# Reading an antibody interface on a bacterial PIN domain nuclease

Our target is a bacterial nuclease of the PIN domain family. The site we are looking at combines helical surface with two loops, one rich in charged residues and the other largely nonpolar.

Here is the target: MKLLLDTHAALWWVSGDDRFGATAERLVLDADAQVLLSAVVMWEVTVKQALGKLTVPPNWSQTLLSGGAHELPITLRHAAKVGDLPEHHRDPFDRLLVAQALTEDATVLSRDPALQAYGAAVAW

And here is the starting binder, an antibody Fv: VH: QVQLQESGPGLVKPSQTLSLTCSFSGFSLFNYFYAVGWIRQPSGKGLEWLAHINKDDNKYYNPSLKSRLTISKDTSKNQVSLKITSVTAADTAVYFCARITILLDSIDSWGQGTLVTVSS VL: DIQMTQSTSSLSASVGDRVTITCRASQSIDHSLNWYQQKPGKAVKLLIYWDSTLHSGVPSRFSGSGSGTDYTLTISSLQQEDFATYFCQQGYSLPITFGQGTKLEIK

A model of the two together, with the target as the first chain:
């Protein structure tokens, strides 16, 4: 099962924050799970840090990769897929993350139920 | 529910070895992002980190006590043990088992603590 | 070793007060600062990690801030359940070290 972390899921998991929840933890620890860390998540973190809206340890992404997550780069196919999404004045990070999930046949690991409105499979 | 529980002798004579066991539940050391370790607090005093151990069996010790400390784990039993050799009255403290996040070196869950008294 | 100093060992306050507890590191720790609450007979509780991030379940009246060597814990409106001892702790380098604690007492 391909699991695509949203930004909060990635940060809560790597930080040991129990908002990550027991169900989400069971999903990522499953032997058949392929956990994906999108470049979209890094982009969102970088932008929010520059705006003073988020503070994270500098090695957060490398710690996730060392823990078994796999990097998912942004491709032209992912970017083009954004155009197929329903029109909303929504967070551009969410839109691109969902486009990647649809393109890669991945389930978004997110506590935000609003992502389902774009047609992505969402688990939490 | 993450829970950690300490088990120890209560009373130890000087020069003997103090042995402590932590049994934990609600998480596993198969998870790369956690370590389990020990922190102590002498009566009316501050907190002192002693040691911790991670999934990969990497062991980290407080340099001031390193020659006397041994930490080990049994991942299948969810247990971590600490031994302190050649104890003195200075080792009298409440001993806490702790879950430590590898990213932050923060202690996000603590046991209730167990008092160990070193006395003749 | 990085020494953590809480210059105030005891602080008296009343319910509803704004309270600030300070912590100083002997060298820059780049926001690698955690705060804990300890009450007699109870397990120690993580409040704030990485300088300013509230741990799950911690009331929003708690906040952390700081940079370099100087860090603060603020309680914006003190509640009855907030009377406890508060410790800071650096996670920047081993050995992990704690401040001596600040006991917050009812006035």
């Amino acid at each position: 099962m391909k699991l695509l972390l949203d930004t909060h899921a990635a940060l809560w998991w790597v930080s040991g924050d129990d908002r990550f929840g027991a169900t989400a933890e069971r999903l990522v620890l499953d032997a058949d799970a392929q956990v994906l860390l999108s470049a979209v998540v890094m982009w969102e973190v970088t932008v929010k840090q520059a705006l003073g809206k988020l503070t994270v340890p500098p090695n957060w992404s490398q710690t996730l990769l060392s823990g078994g997550a796999h990097e998912l780069p942004i491709t032209l196919r992912h970017a083009a897929k954004v155009g197929d999404l329903p029109e909303h004045h929504r967070d551009p990070f969410d839109r691109l993350l969902v486009a990647q999930a649809l393109t890669e046949d991945a389930t978004v690991l997110s506590r935000d139920p609003a992502l389902q409105a774009y047609g992505a499979a969402v688990a939490w | 529910q993450v829970q950690l529980q300490e088990s120890g002798p209560g009373l130890v004579k000087p020069s003997q070895t103090l042995s402590l066991t932590c049994s934990f539940s609600g998480f596993s050391l198969f998870n790369y992002f956690y370590a389990v370790g020990w922190i102590r607090q002498p009566s009316g005093k501050g907190l002192e980190w002693l040691a911790h151990i991670n999934k990969d069996d990497n062991k980290y010790y407080n340099p001031s006590l390193k020659s006397r400390l041994t930490i080990s784990k049994d991942t299948s039993k969810n247990q971590v043990s600490l031994k302190i050799t050649s104890v003195t009255a200075a080792d009298t403290a409440v001993y806490f088992c702790a879950r430590i996040t590898i990213l932050l070196d923060s202690i996000d869950s603590w046991g209730q603590g167990t008092l160990v008294t070193v006395s003749s | 070793d990085i020494q953590m100093t809480q210059s105030t060992s005891s602080l008296s306050a009343s319910v509803g007060d704004r309270v600030t507890i300070t912590c100083r590191a002997s060298q820059s720790i780049d926001h690698s600062l955690n705060w804990y609450q300890q009450k007699p007979g109870k397990a120690v509780k993580l409040l704030i990690y990485w300088d300013s991030t509230l741990h799950s379940g911690v009331p929003s009246r708690f906040s952390g801030s700081g940079s370099g060597t100087d860090y603060t814990l603020t309680i914006s409106s003190l509640q009855q359940e907030d009377f406890a001892t508060y410790f800071c702790q650096q996670g920047y380098s081993l050995p992990i070290t704690f401040g001596q604690g600040t006991k917050l007492e009812i006035k």

Every structure, and every gain, loss or tie, is estimated by computation rather than measured. Binder residues are labelled heavy or light and numbered sequentially along each chain; all others belong to the target. Each round is compared with the best design so far, which we call the template.

## The first heavy-chain loop and the target's helices

Round 1 puts proline in place of heavy Tyr32, which rests against the target's Ser66 and Gly67. Predicted affinity rises, and this becomes the template. Proline keeps only the Gly67 contact, and light Ser56 loses a hydrogen bond to Asp18. The contacts offer no explanation, but proline's restricted backbone may steady the loop.

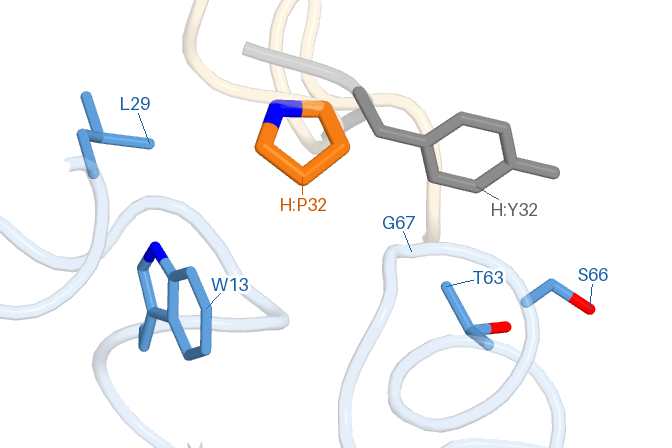
Proline in place of heavy Tyr32, near Ser66 and Gly67, with the old side chain gray, the new one orange and target residues blue. These views use one predicted model apiece and draw its polar contacts as dashes; the discussion ignores those that don't recur across predictions.

In round 2 we have leucine in place of heavy Phe33, whose ring sits among Trp13, Val14, Thr63, Leu64 and Gly67. Predicted affinity falls sharply. The model can no longer place the antibody reliably. Leucine is hydrophobic too, so this patch probably needs the ring's size and flat shape.

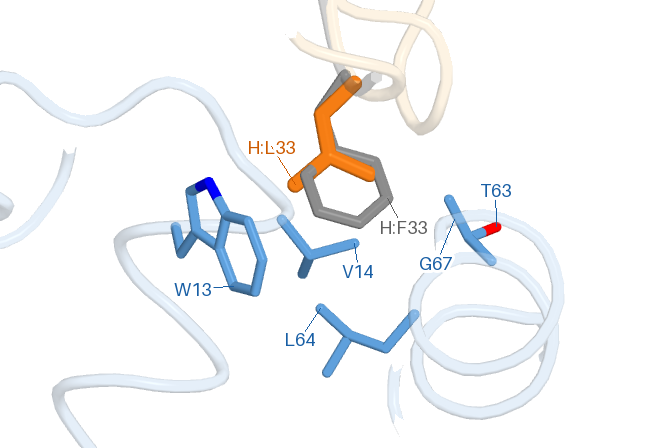
Leucine in place of heavy Phe33, with the target's Trp13, Val14, Thr63, Leu64 and Gly67.

Round 3 tries tyrosine in place of heavy Phe27, which has no consistent contact with the target. By the model, this variant is less likely to bind. Tyrosine makes no lasting contact either, and heavy Leu103 slips off Ser15, but neither observation clearly explains the drop.

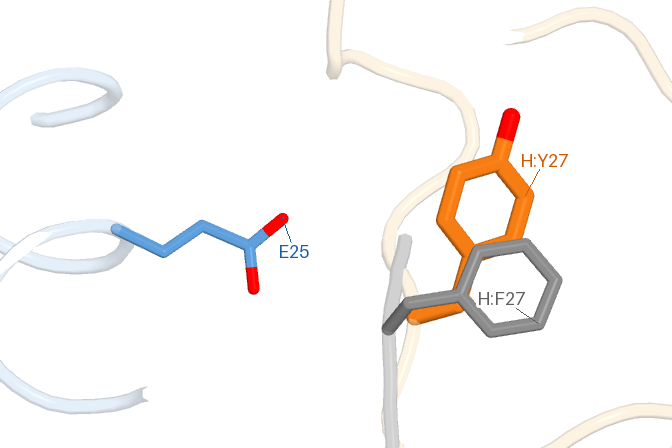
Tyrosine in place of heavy Phe27, with the target's Glu25.

Round 4 pairs methionine in place of heavy Asn31 with threonine in place of heavy Tyr34. The asparagine hydrogen-bonds to Glu25 and touches Leu29, while the tyrosine lies against Gly16. Predicted affinity falls a long way, and no dependable complex emerges. Losing the hydrogen bond could matter, though we cannot separate the substitutions.

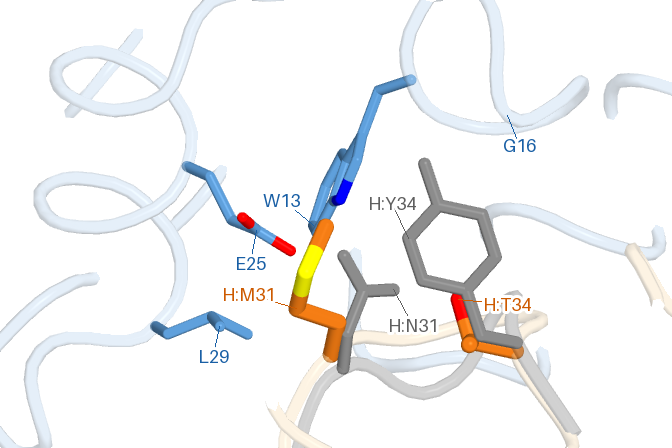
Methionine in place of heavy Asn31 and threonine in place of heavy Tyr34, overlaid on the template's pose near Gly16, Glu25 and Leu29.

For round 5, take aspartate in place of heavy Asn31, the partner of Glu25, and alanine in place of heavy Phe33, in the patch around Trp13 and Leu64. The model finds binding far less likely and settles on no clear arrangement. Aspartate may repel Glu25 and alanine may leave a cavity; either or both could be responsible.

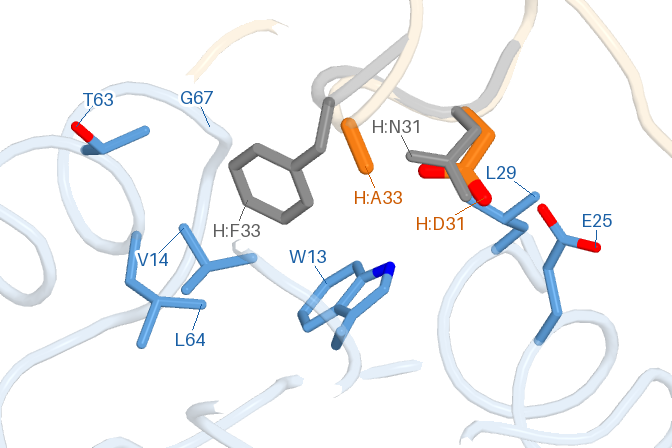
Aspartate in place of heavy Asn31 and alanine in place of heavy Phe33, overlaid on the template's pose near Trp13, Glu25 and Leu64.

## Around the target's Asp18

Round 6 brings tyrosine in place of light His55, which just grazes Asp18. Predicted affinity holds level, so histidine stays. Tyrosine's contact is equally faint, suggesting that the larger ring finds nothing more to hold.

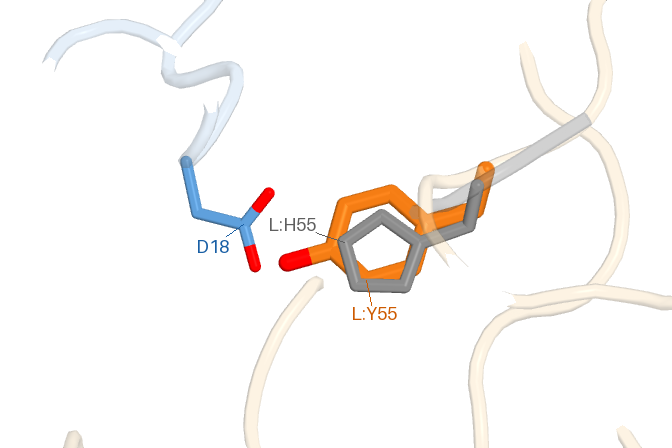
Tyrosine in place of light His55, beside the target's Asp18.

Round 7 puts serine in place of heavy Asp108, whose negative charge lies near that of Asp18. Predicted affinity rises markedly, and serine joins proline in the template. Serine itself only brushes Gly16. Elsewhere, heavy Asn31 gains a hydrogen bond to Trp13, and heavy Leu104 and light Tyr49 settle against Ser15 as heavy Leu103 leaves it. The likeliest reason for the gain is relief of repulsion between two carboxylates.

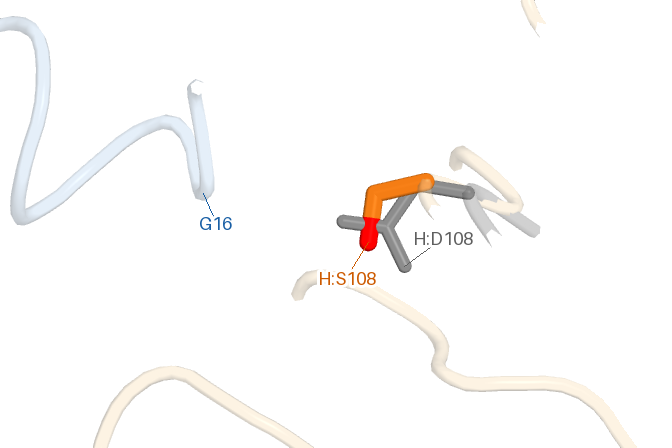
Serine in place of heavy Asp108, with the target's Gly16.

## The helical face and its rim

In round 8 we see leucine in place of heavy Phe30, which scarcely reaches Leu29. Predicted affinity is essentially unchanged, and the template stands. Leucine makes the same glancing contact, so the ring seems to contribute little.

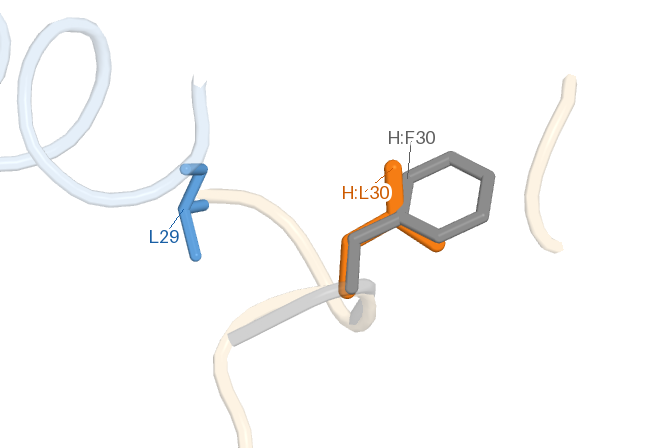
Leucine in place of heavy Phe30, near the target's Leu29.

Round 9 tries threonine in place of heavy Pro32, which sits against Gly67. Predicted affinity falls, so we keep proline. Threonine only skims Gly67, heavy Asn31 loses its bond to Trp13, and light His55 loses contact with Asp18. Proline has now outperformed both a large side chain and a small one, which fits a role in shaping the backbone.

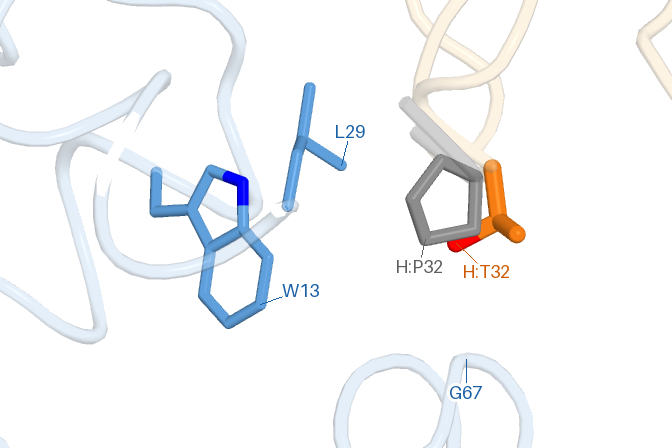
Threonine in place of heavy Pro32, with the target's Trp13, Leu29 and Gly67.

Round 10 has glycine in place of heavy Phe33, the ring spanning Trp13, Val14, Thr63, Leu64 and Gly67. This variant is much less likely to bind, by the model, and its position on the target is uncertain. Glycine presumably leaves the patch unfilled and may also loosen the loop.

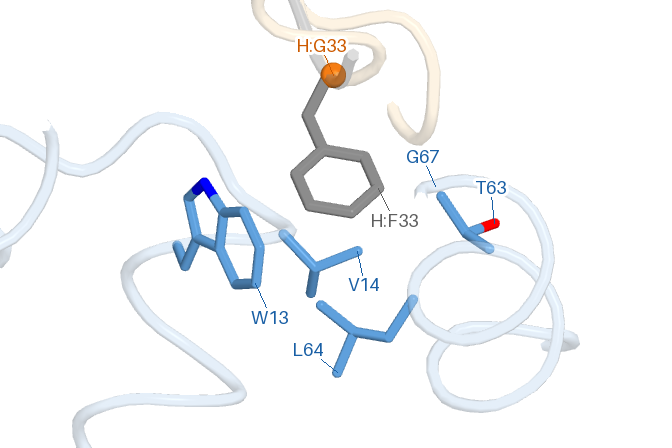
Glycine in place of heavy Phe33, with the target's Trp13, Val14, Thr63, Leu64 and Gly67.

Round 11 gives us tyrosine in place of heavy Phe30, at the fringe of Leu29. There is no real shift in predicted affinity, and phenylalanine remains. Tyrosine also hardly meets Leu29, so this position appears peripheral.

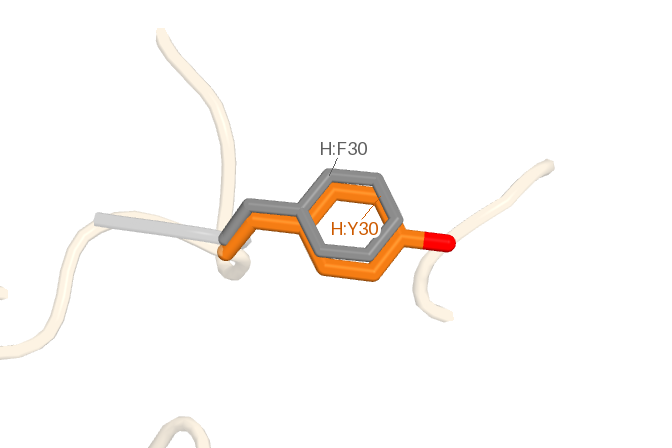
Tyrosine in place of heavy Phe30, with no target residue near enough to draw.

In round 12, consider aspartate in place of heavy Leu103, which nestles among Val14, Pro57, Asn59, Trp60 and Thr63. Predicted affinity falls steeply. Of those partners, aspartate keeps only Thr63, to which it adds a hydrogen bond; heavy Asn31 also parts from Leu29. That bond probably cannot repay the lost packing and the cost of drawing a charge out of water.

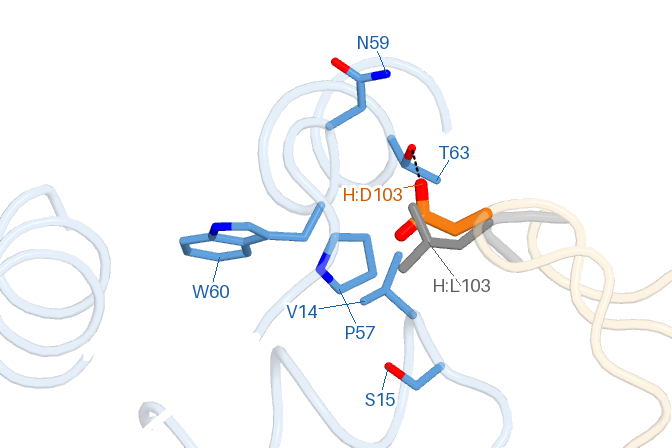
Aspartate in place of heavy Leu103, among the target's Val14, Pro57, Asn59, Trp60 and Thr63.

## Along the loop from Gly16 to Arg19

Round 13 puts histidine in place of heavy Tyr34, which leans on Gly16. The model rates binding about as likely as before, and the template is unchanged. Histidine preserves that contact, perhaps all the ring does here, although heavy Asn31 loses its bond to Trp13.

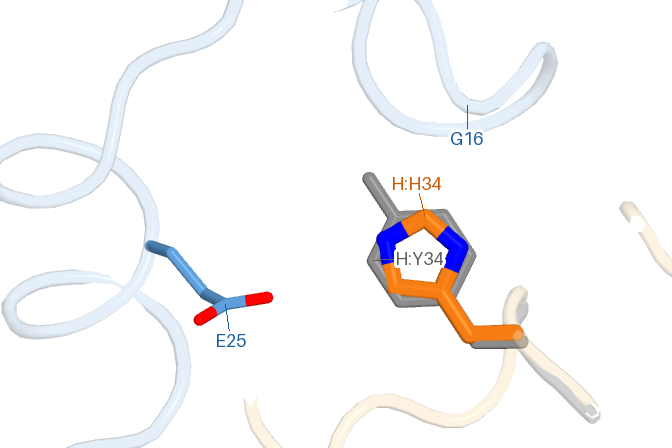
Histidine in place of heavy Tyr34, with the target's Gly16 and Glu25.

Round 14 combines leucine in place of heavy Tyr34, the neighbor of Gly16, with glycine in place of light Leu54, whose backbone hydrogen-bonds to Arg19. Predicted affinity rises, and both enter the template. The new leucine only grazes Gly16 and Glu25, while glycine keeps the Arg19 bond, which needs no side chain. Heavy Asn31 loses its contacts with Trp13 and Leu29. None of this explains the gain, and we cannot credit either substitution alone.

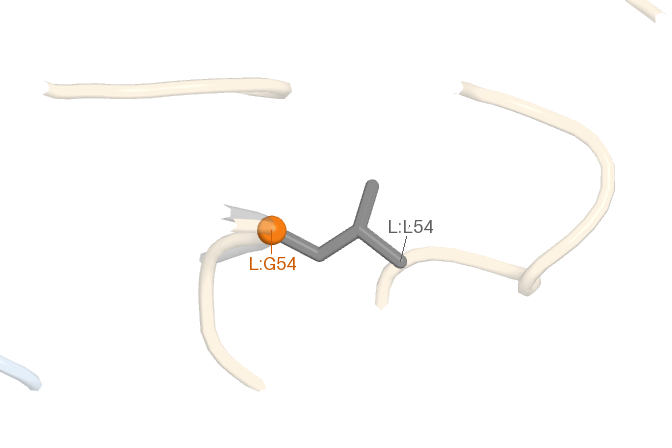
Glycine in place of light Leu54, with no target residue close enough to show.

Round 15 takes threonine in place of heavy Ser28 and tryptophan in place of heavy Arg99. The serine's backbone hydrogen-bonds to Glu25; the arginine forms a salt bridge with Asp18 and a hydrogen bond to the backbone of Gly16. We get a large fall in predicted affinity, and neither is kept. Threonine retains the Glu25 bond, but tryptophan finds no stable partner. New packing, of heavy Phe27 against Asp18 and Glu25 and of heavy Pro32 against Trp13, does not compensate. Losing arginine is the more plausible cause, though it is not tested alone.

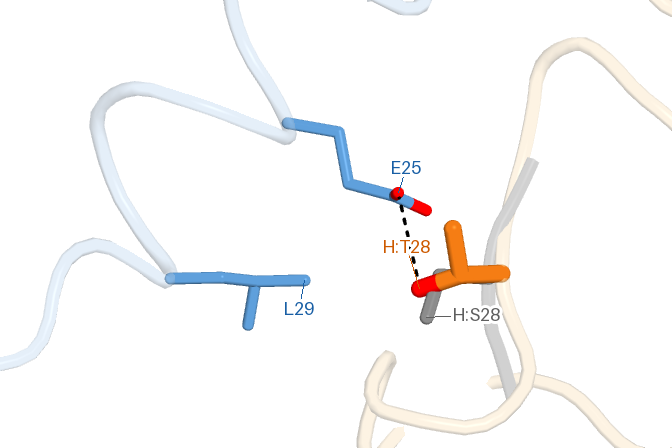
Threonine in place of heavy Ser28, with the target's Glu25 and Leu29.

Round 16 tries methionine in place of light Ser56, which lies against Arg19. Predicted affinity stays about where it was, so serine remains. Methionine reaches Asp18 as well as Arg19, but a nonpolar side chain may gain little from such charged neighbors.

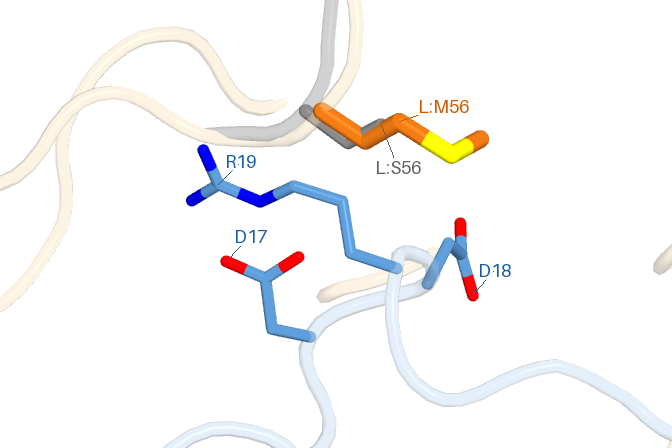
Methionine in place of light Ser56, beside the target's Asp17, Asp18 and Arg19.

## The interface as a whole

The best design in the series is this one: VH: QVQLQESGPGLVKPSQTLSLTCSFSGFSLFNPFLAVGWIRQPSGKGLEWLAHINKDDNKYYNPSLKSRLTISKDTSKNQVSLKITSVTAADTAVYFCARITILLDSISSWGQGTLVTVSS VL: DIQMTQSTSSLSASVGDRVTITCRASQSIDHSLNWYQQKPGKAVKLLIYWDSTGHSGVPSRFSGSGSGTDYTLTISSLQQEDFATYFCQQGYSLPITFGQGTKLEIK

It carries proline in place of heavy Tyr32, leucine in place of heavy Tyr34, serine in place of heavy Asp108 and glycine in place of light Leu54. Its predicted affinity is far above that of the start, and its interface is modelled with confidence.

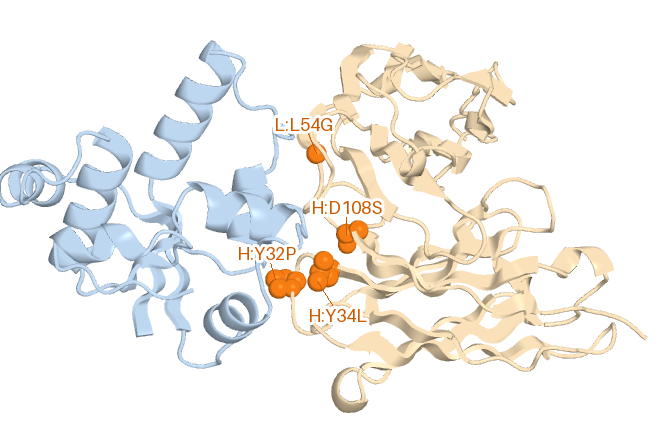
The whole final complex, with the target pale blue, the binder pale orange and side chains that differ from the start as orange spheres.

So what does this target want? The predictions favor two hydrophobic anchors: an aromatic ring at heavy 33, against Trp13, Val14 and Leu64, and leucine at heavy 103, against Val14, Pro57 and Trp60. Heavy Thr101 and Leu104 and light Tyr49 and Trp50 extend the contact surface, though no alternatives are tested there.

Near Asp18, the predictions favor a small neutral residue at heavy 108 and, on less direct evidence, arginine at heavy 99. They also favor proline at heavy 32, and are consistent with keeping a hydrogen-bond donor at heavy 31 for Glu25. Heavy Leu34 and light Gly54 are supported only as a pair, while heavy 30 and light 55 and 56 seem indifferent to the substitutions tried.

By the model, the things to avoid are shrinking heavy Phe33, putting an acid at heavy 103, adding a hydroxyl to heavy Phe27, and facing Asp18 with another negative charge.